Interviewer: The target is threonine aldolase from Leptotrichia trevisanii: MLYFTNDYMQGALLAKGRLLGIQFDTLFSDDLYKRIGKHVINLAEKLKNILHQKNYRFYLESPTNQQFIIIKNTKMEELAKNVSFSFWEKYDEKHTVIRLTTSWATTEKDLNELVKLL

The starting nanobody, numbered sequentially rather than by an antibody scheme, is: QVQLVESGGGLVQAGGSLRLSCAASGYDLDYAVNGWFRQAPGKEREGVAAMNEVMGILLYADSVKGRFTISRDKGKNTVYLQMDSLKPEDTATYYCAAMILYPDNSPEVHWGQGTQVTVSS

Co-folded model of the target and the binder:
């Protein structure tokens, strides 16, 4: 299962993770979380570019680690077999808006596997 | 059952070298920031080096840059600290630690028991 959701990675889990990791990060003069953030943004840009190259329609353009795309319900059902993503809203009878989120735990390997399923 | 076991500490003359090993189990090194920390008597614990190769993270304390090298062997699930040009002020208990970053779990921080490094004048 590839995780491109923040259901376990949403603000409460991230805040808890930051509390547990704050002493770890401060021992490196607060530089660690800056580098993790750069990693997340770099992967988000790669994902955005891949979605454009595969001609997915964006519901909105996001400069963040969250990508909102419009997909066919049949593709969404197929994707859900191997990928965890967020349902955002119904678009029409045959299409759904989903959210793909990159996080500090997302790897380039995870992204490469997602590309194969898109 | 995350476990971190340090080894390779000891007594060494100033200018000498030691290599510390941290055998990790219960997690994949790719999903953690792995680090080395040290604490000398009467001082606060300080970060020495940290890495995650997947995220391109490589950090060193200013006091050890150019002398210490953090590395890993993914096949052995082991993290290393090569310490060269050792100084008496490097004398400390050295701890291996991991901040585990699995996407489906809360991040966890785990510490080893420590290994003593003593650098004599």

What is the site like?

Designer: One side is a greasy helical surface around the target's Phe24, Leu27, Phe28 and Leu32. The other is made of loops, including Tyr8 and the stretch from Trp104 to Thr107, next to the acidic Glu108 and Asp110. Every structure and binding change here is a computational prediction, not an observation.

Interviewer: Evaluate the effect of Val54 to Asp with Pro107 to Ser. The binder's Val54, in CDR2, rests on the target's Thr107, and its Pro107, in CDR3, on Gly17 and Trp104.

Designer: Predicted affinity increases, so this variant becomes the template, the design we build on. Asp54 keeps the Thr107 contact and hydrogen-bonds to the backbone of Glu108. Ser107 touches little, but the binder's Asn105 gains a bond to the backbone of Trp104. Either change could be responsible.

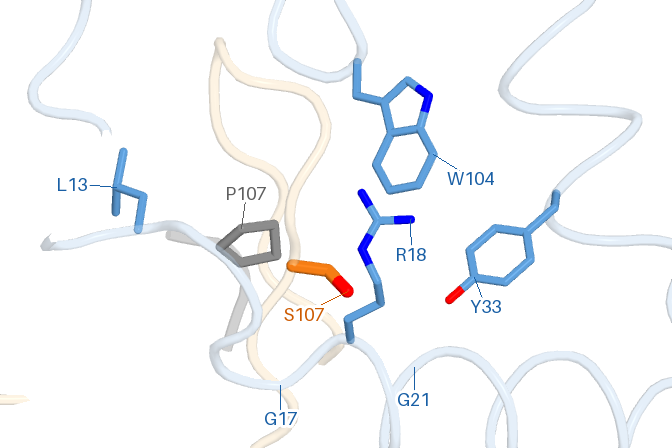
Pro107 to Ser near the target's Gly17, Tyr33 and Trp104, with the old side chain gray, the new one orange and target residues blue. Only one of the repeated predictions is pictured each time, with dashes for its possible hydrogen bonds; the description keeps to bonds found in a majority of the models.

Interviewer: Classify binding after Asp104 to Gly and Asn105 to Gly, in CDR3. Asp104 grazes the target's Leu14, while Asn105 bonds to and lies against Trp104.

Designer: Sharply decreased in the prediction, with no reliable placement of the binder. Adjacent glycines may leave the loop too floppy, besides removing Asn105's side chain.

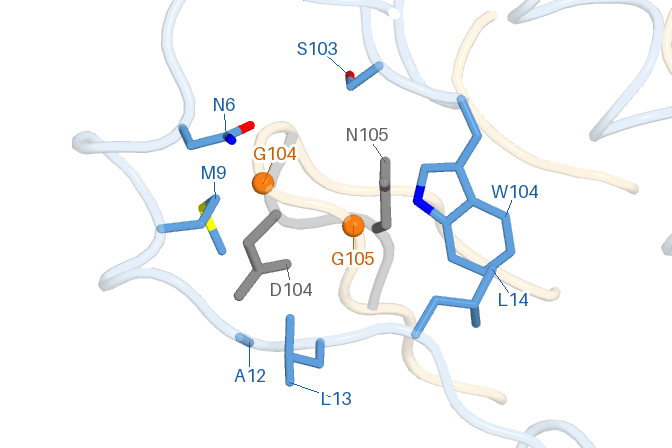
Asp104 to Gly and Asn105 to Gly near the target's Leu14 and Trp104.

Interviewer: Should Met99 to Leu go into affinity maturation? This CDR3 methionine contacts the target's Phe24, Leu32 and Tyr33.

Designer: It's optional; predicted binding seems unaffected, and the template stays. Leucine holds only Phe24, but contacts appear elsewhere, including a hydrogen bond from the binder's Ser107 to Tyr33, which may compensate.

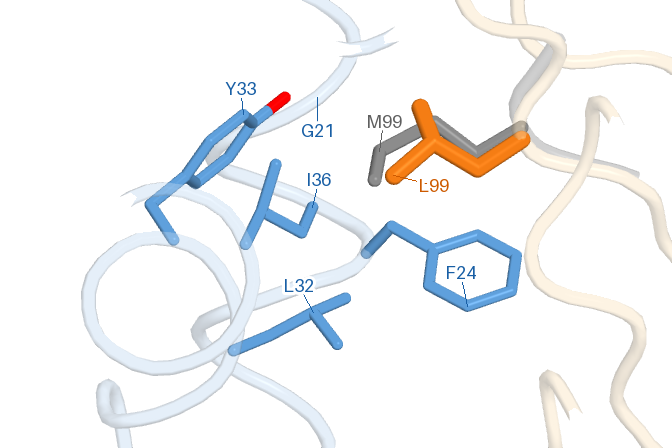
Met99 to Leu beside the target's Phe24, Leu32 and Tyr33.

Interviewer: Does Val33 to Ala with Asp104 to Glu give better affinity than the template? Val33, in CDR1, sits on the target's Phe24 and Leu32; Asp104 skims Leu14.

Designer: No, far poorer predicted affinity, and no dependable binding geometry. Alanine may leave a hollow over the hydrophobic patch, or the longer acid may fit badly.

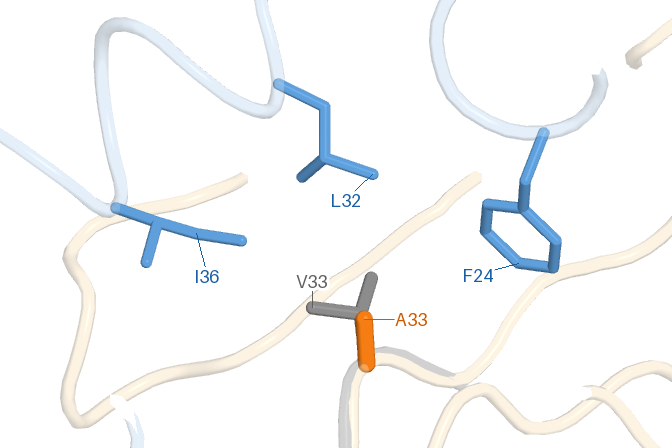
Val33 to Ala, laid onto the template's pose, near the target's Phe24 and Leu32.

Interviewer: Evaluate Ser107 back to Pro, with Val109 to Thr, both in CDR3. The serine brushes the target's Gly17 and Trp104, among others, and the valine meets Phe24.

Designer: Predicted affinity decreases. Pro107 lies on Trp104 and Thr109 still meets Phe24, but the binder's Asn105 loses its bond to Trp104. Proline may constrain the loop unhelpfully, or threonine's hydroxyl may be a poor partner for an aromatic ring.

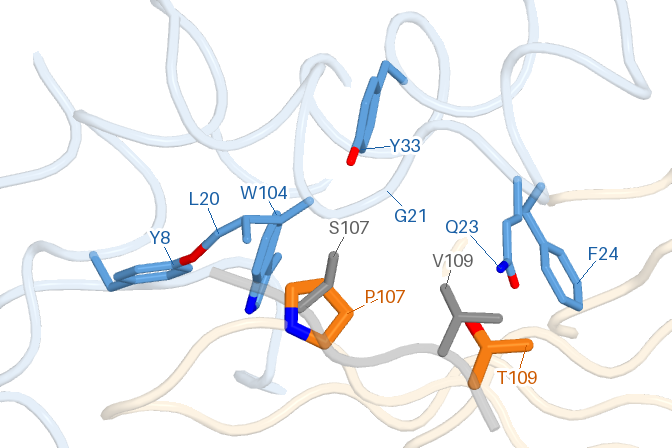
Ser107 to Pro and Val109 to Thr near the target's Phe24 and Trp104.

Interviewer: How would you classify Ala50 to Ser with Leu59 to Gln, in CDR2? Both touch the target's Phe28, and Leu59 also reaches Leu32 and Arg35.

Designer: Modelled binding is greatly decreased, with no trustworthy arrangement. Both changes bring polar groups to a greasy surface, where burying them is probably costly.

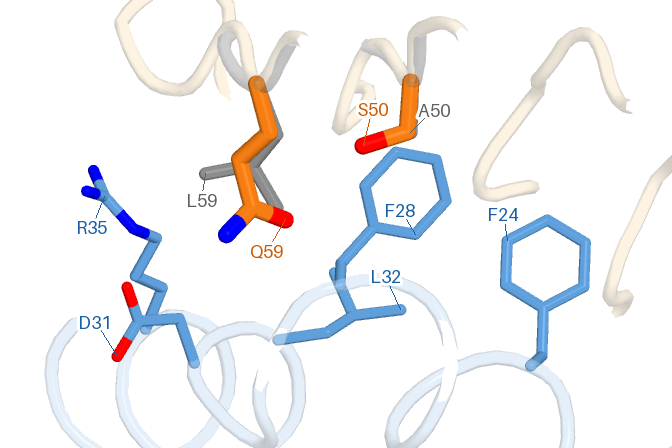
Ala50 to Ser and Leu59 to Gln, laid onto the template's pose, near the target's Phe28, Leu32 and Arg35.

Interviewer: Should Tyr31 to Arg with Leu59 to Ala go forward? Tyr31, in CDR1, lies on the target's Ala105 and Thr107 and hydrogen-bonds to Asp110. Leu59 covers Phe28, Leu32 and Arg35.

Designer: Yes; the pair seems to boost predicted binding and becomes the template. Arg31 forms a salt bridge with Asp110, bonds to the backbone of Ala105 and keeps Thr107. Ala59 retains only Phe28, while the binder's Ala50 gains Phe24 and Ile57 gains Phe28. Charge pairing is an appealing explanation, but the smaller alanine may also let CDR2 settle.

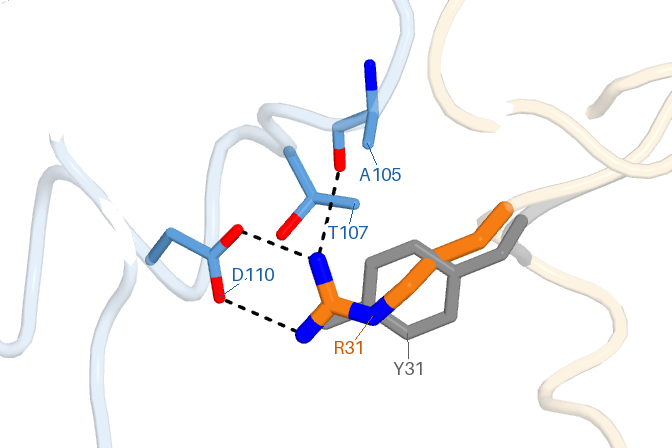
Tyr31 to Arg beside the target's Ala105, Thr107 and Asp110.

Interviewer: Does Asp54 to His with Asp104 to Thr beat that template? Asp54 engages the target's Thr107 and Glu108, and Asp104 now rests on Tyr8.

Designer: No, predicted affinity is much poorer. His54 merely grazes His39, losing the backbone bond to Glu108, and Thr104 only skims Asn6 and Tyr8. Either lost hold could matter.

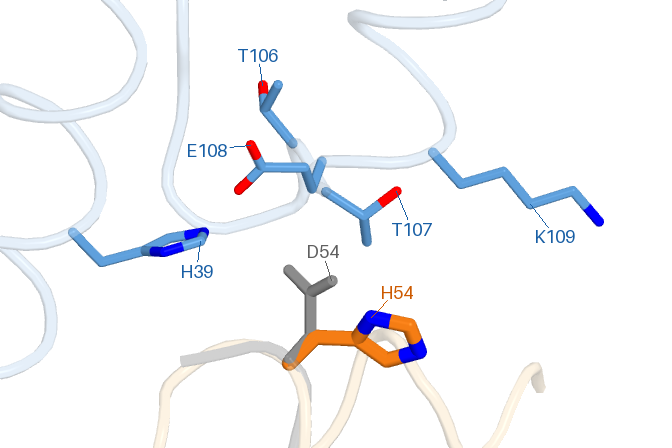
Asp54 to His near the target's His39, Thr107 and Glu108.

Interviewer: Evaluate Leu101 to Gly with Asp104 to Asn. In CDR3, Leu101 sits against the target's Ile36 and Trp104, and Asp104 against Tyr8.

Designer: Predicted affinity drops steeply, and the binder shifts position. Gly101 hardly reaches Trp104, and Asn104 only brushes Asp7. Removing the leucine plausibly takes away a hydrophobic support, though the lost charge may contribute.

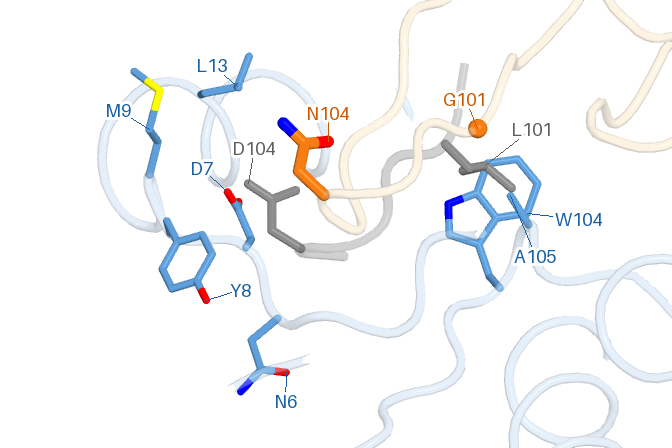
Leu101 to Gly and Asp104 to Asn near the target's Asp7, Tyr8 and Trp104.

Interviewer: Classify Tyr102 to His with Asn105 to Gly. The CDR3 tyrosine lies on the target's Tyr8 and Gln10, and Asn105 holds Trp104.

Designer: Strongly decreased, by prediction, with no convincing placement. Both variants with Gly105 fare badly, which hints that the asparagine matters, but neither isolates it.

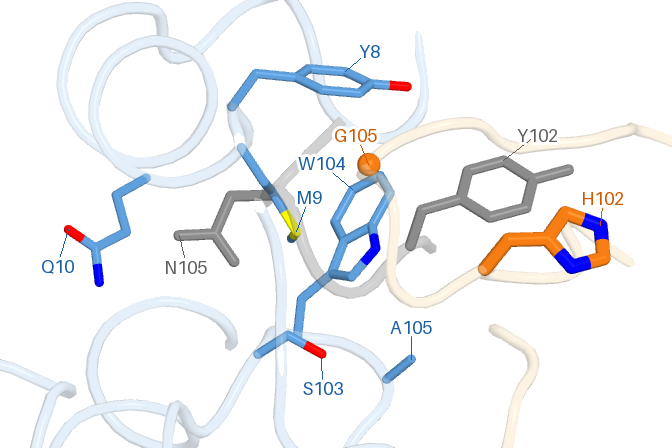
Tyr102 to His and Asn105 to Gly near the target's Tyr8, Gln10 and Trp104.

Interviewer: Should Arg31 to Phe with Leu58 to Phe go into maturation? Arg31 contacts the target's Ala105, Thr107 and Asp110; Leu58, in CDR2, lightly touches Phe28 and Arg35.

Designer: No; it seems to undermine predicted binding severely, leaving the geometry uncertain. Unlike arginine or tyrosine, phenylalanine at 31 has no polar group to offer Asp110. Added bulk at 58 could also interfere.

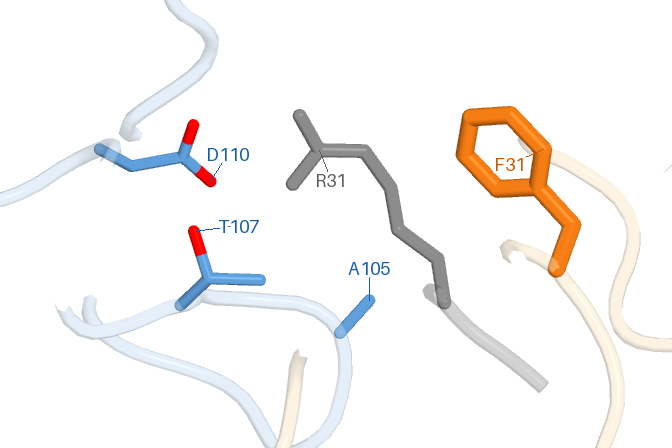
Arg31 to Phe beside the target's Ala105, Thr107 and Asp110.

Interviewer: Does Ala50 to Tyr alone improve affinity? The alanine nestles against the target's Phe24 and Phe28.

Designer: No, the expected affinity is far poorer. Tyr50 reaches Phe28 and Leu32 but loses Phe24, while the binder's Met55 comes off Ile36 and Ile57 off Phe28. The ring is probably too large for this spot and disturbs its neighbours.

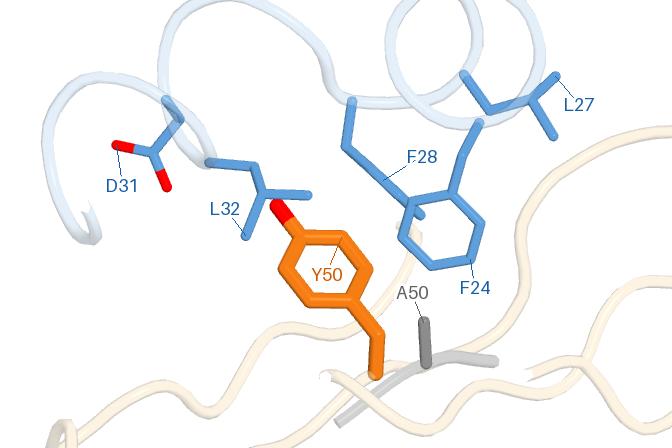
Ala50 to Tyr among the target's Phe24, Phe28 and Leu32.

Interviewer: Evaluate Asp54 to Pro with Ala59 to Ser. Asp54 bonds to the target's Glu108 backbone, and Ala59 touches Phe28.

Designer: Predicted affinity decreases greatly, and no credible complex emerges. Proline has no side-chain group for that bond and may distort CDR2. Serine, like glutamine earlier, puts polarity beside Phe28.

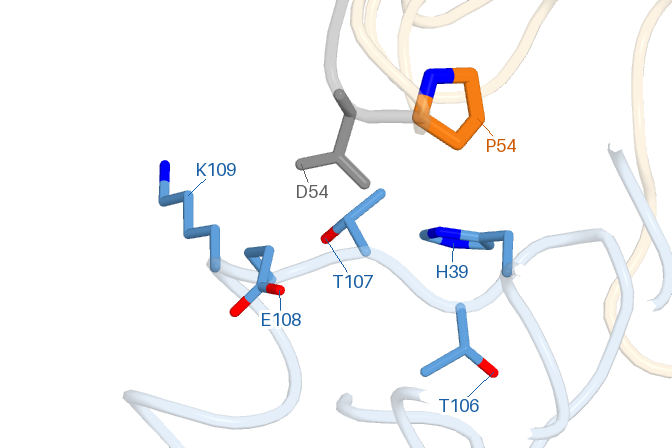
Asp54 to Pro, laid onto the template's pose, near the target's Thr107 and Glu108.

Interviewer: Classify Arg31 to Thr with Pro103 to Ile. Arg31 pairs with the target's Asp110, and Pro103, in CDR3, fits against Tyr3, Tyr8 and Ala105.

Designer: Computed binding is heavily decreased, without a reliable pose. Threonine is uncharged and probably too short to reach Asp110, and isoleucine gives up the ring that may shape the loop.

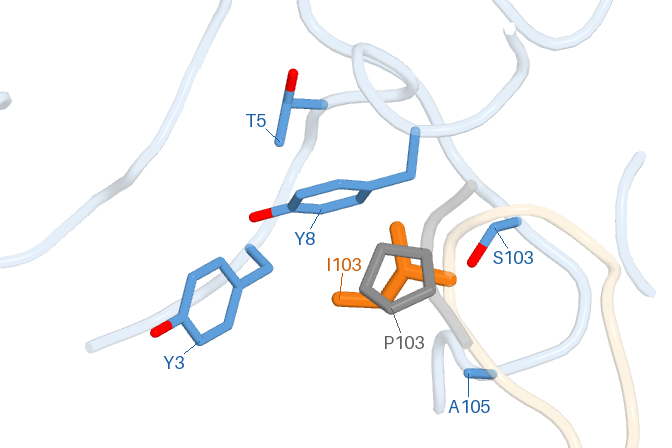
Pro103 to Ile near the target's Tyr3, Tyr8 and Ala105.

Interviewer: Should Leu58 to Val go forward? The leucine only just reaches the target's Phe28 and Arg35.

Designer: Yes; it appears to boost predicted binding, and this is the new template. Valine touches the same residues just as lightly, while the binder's Ala59 gains Leu27 and Ile57 loses Leu32. The contacts don't explain the gain; a branched residue might subtly reposition the strand.

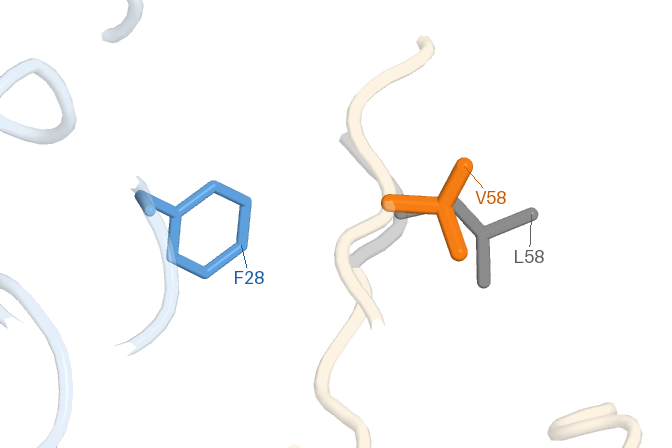
Leu58 to Val near the target's Phe28.

Interviewer: Does Tyr102 to Phe with Asp104 to Trp give better affinity? Tyr102 lies on the target's Tyr8 and Gln10, and Asp104 skims Asn6 and the loop from Tyr8 to Ala12.

Designer: No, much poorer in the model, with no dependable placement. Tryptophan may crowd that loop. Every variant replacing Asp104 fares badly, whatever the replacement's size, although each carries a second change.

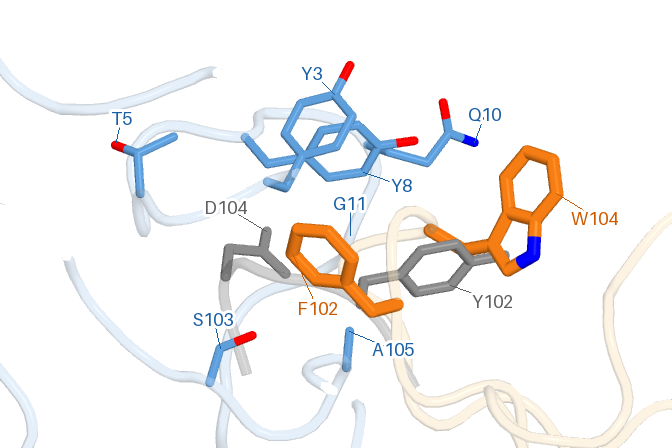
Tyr102 to Phe and Asp104 to Trp, laid onto the template's pose, near the target's Tyr8, Gln10 and Gly11.

Interviewer: Evaluate Asp54 to Glu with Tyr102 to Phe. Asp54 holds the target's Thr107 and Glu108; Tyr102 touches Tyr8 and Gln10.

Designer: There's no discernible effect on predicted affinity, so the template stays. Glu54 keeps the backbone bond and adds His39, but brings its charge close to Glu108's. Phe102 keeps Tyr8 and loses Gln10. Phenylalanine looks tolerable here, which points to Trp104 as the binder's problem in the previous variant.

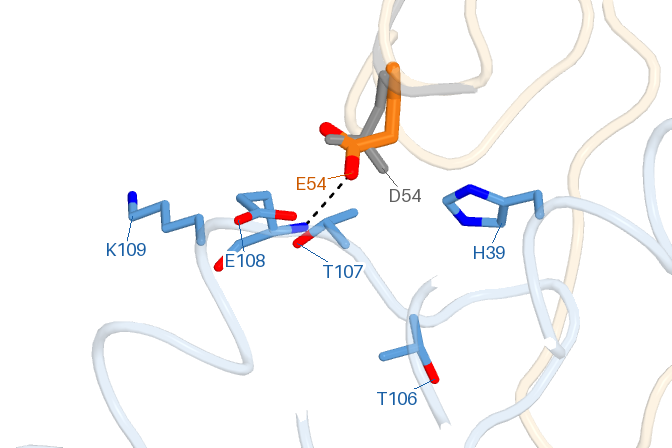
Asp54 to Glu near the target's His39, Thr107 and Glu108.

Interviewer: Which design is best overall?

Designer: The one carrying Tyr31 to Arg, Val54 to Asp, Leu58 to Val, Leu59 to Ala and Pro107 to Ser. It is predicted to bind far better than the start, with moderate confidence in the interface: QVQLVESGGGLVQAGGSLRLSCAASGYDLDRAVNGWFRQAPGKEREGVAAMNEDMGIVAYADSVKGRFTISRDKGKNTVYLQMDSLKPEDTATYYCAAMILYPDNSSEVHWGQGTQVTVSS

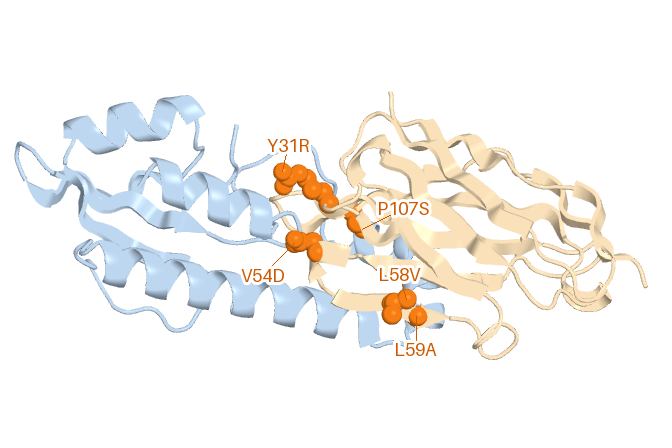
The final complex, with the target pale blue, the binder pale orange and the changed side chains as orange spheres.

Interviewer: What does this target want from a binder?

Designer: The predictions favor nonpolar cover for the target's Phe24 and Phe28, supplied by the binder's Val33, Phe37, Ile57, Val109 and methionine or leucine at 99, with small alanines at 50 and 59 and valine beside them at 58. At the acidic edge, they favor arginine at 31 for the target's Asp110, and aspartate or glutamate at 54 for the Glu108 backbone. In CDR3, they favor keeping Leu101 and Asn105 against the target's Trp104, tyrosine or phenylalanine at 102 and Pro103 against Tyr8, and Asp104 and Ser107.

They disfavor bulk at 50, polar groups facing Phe28, glycines in that CDR3 stretch and replacing Asp104. Only the gain from Val58 and the loss from Tyr50 are pinned to single changes; most other preferences are inferred from pairs.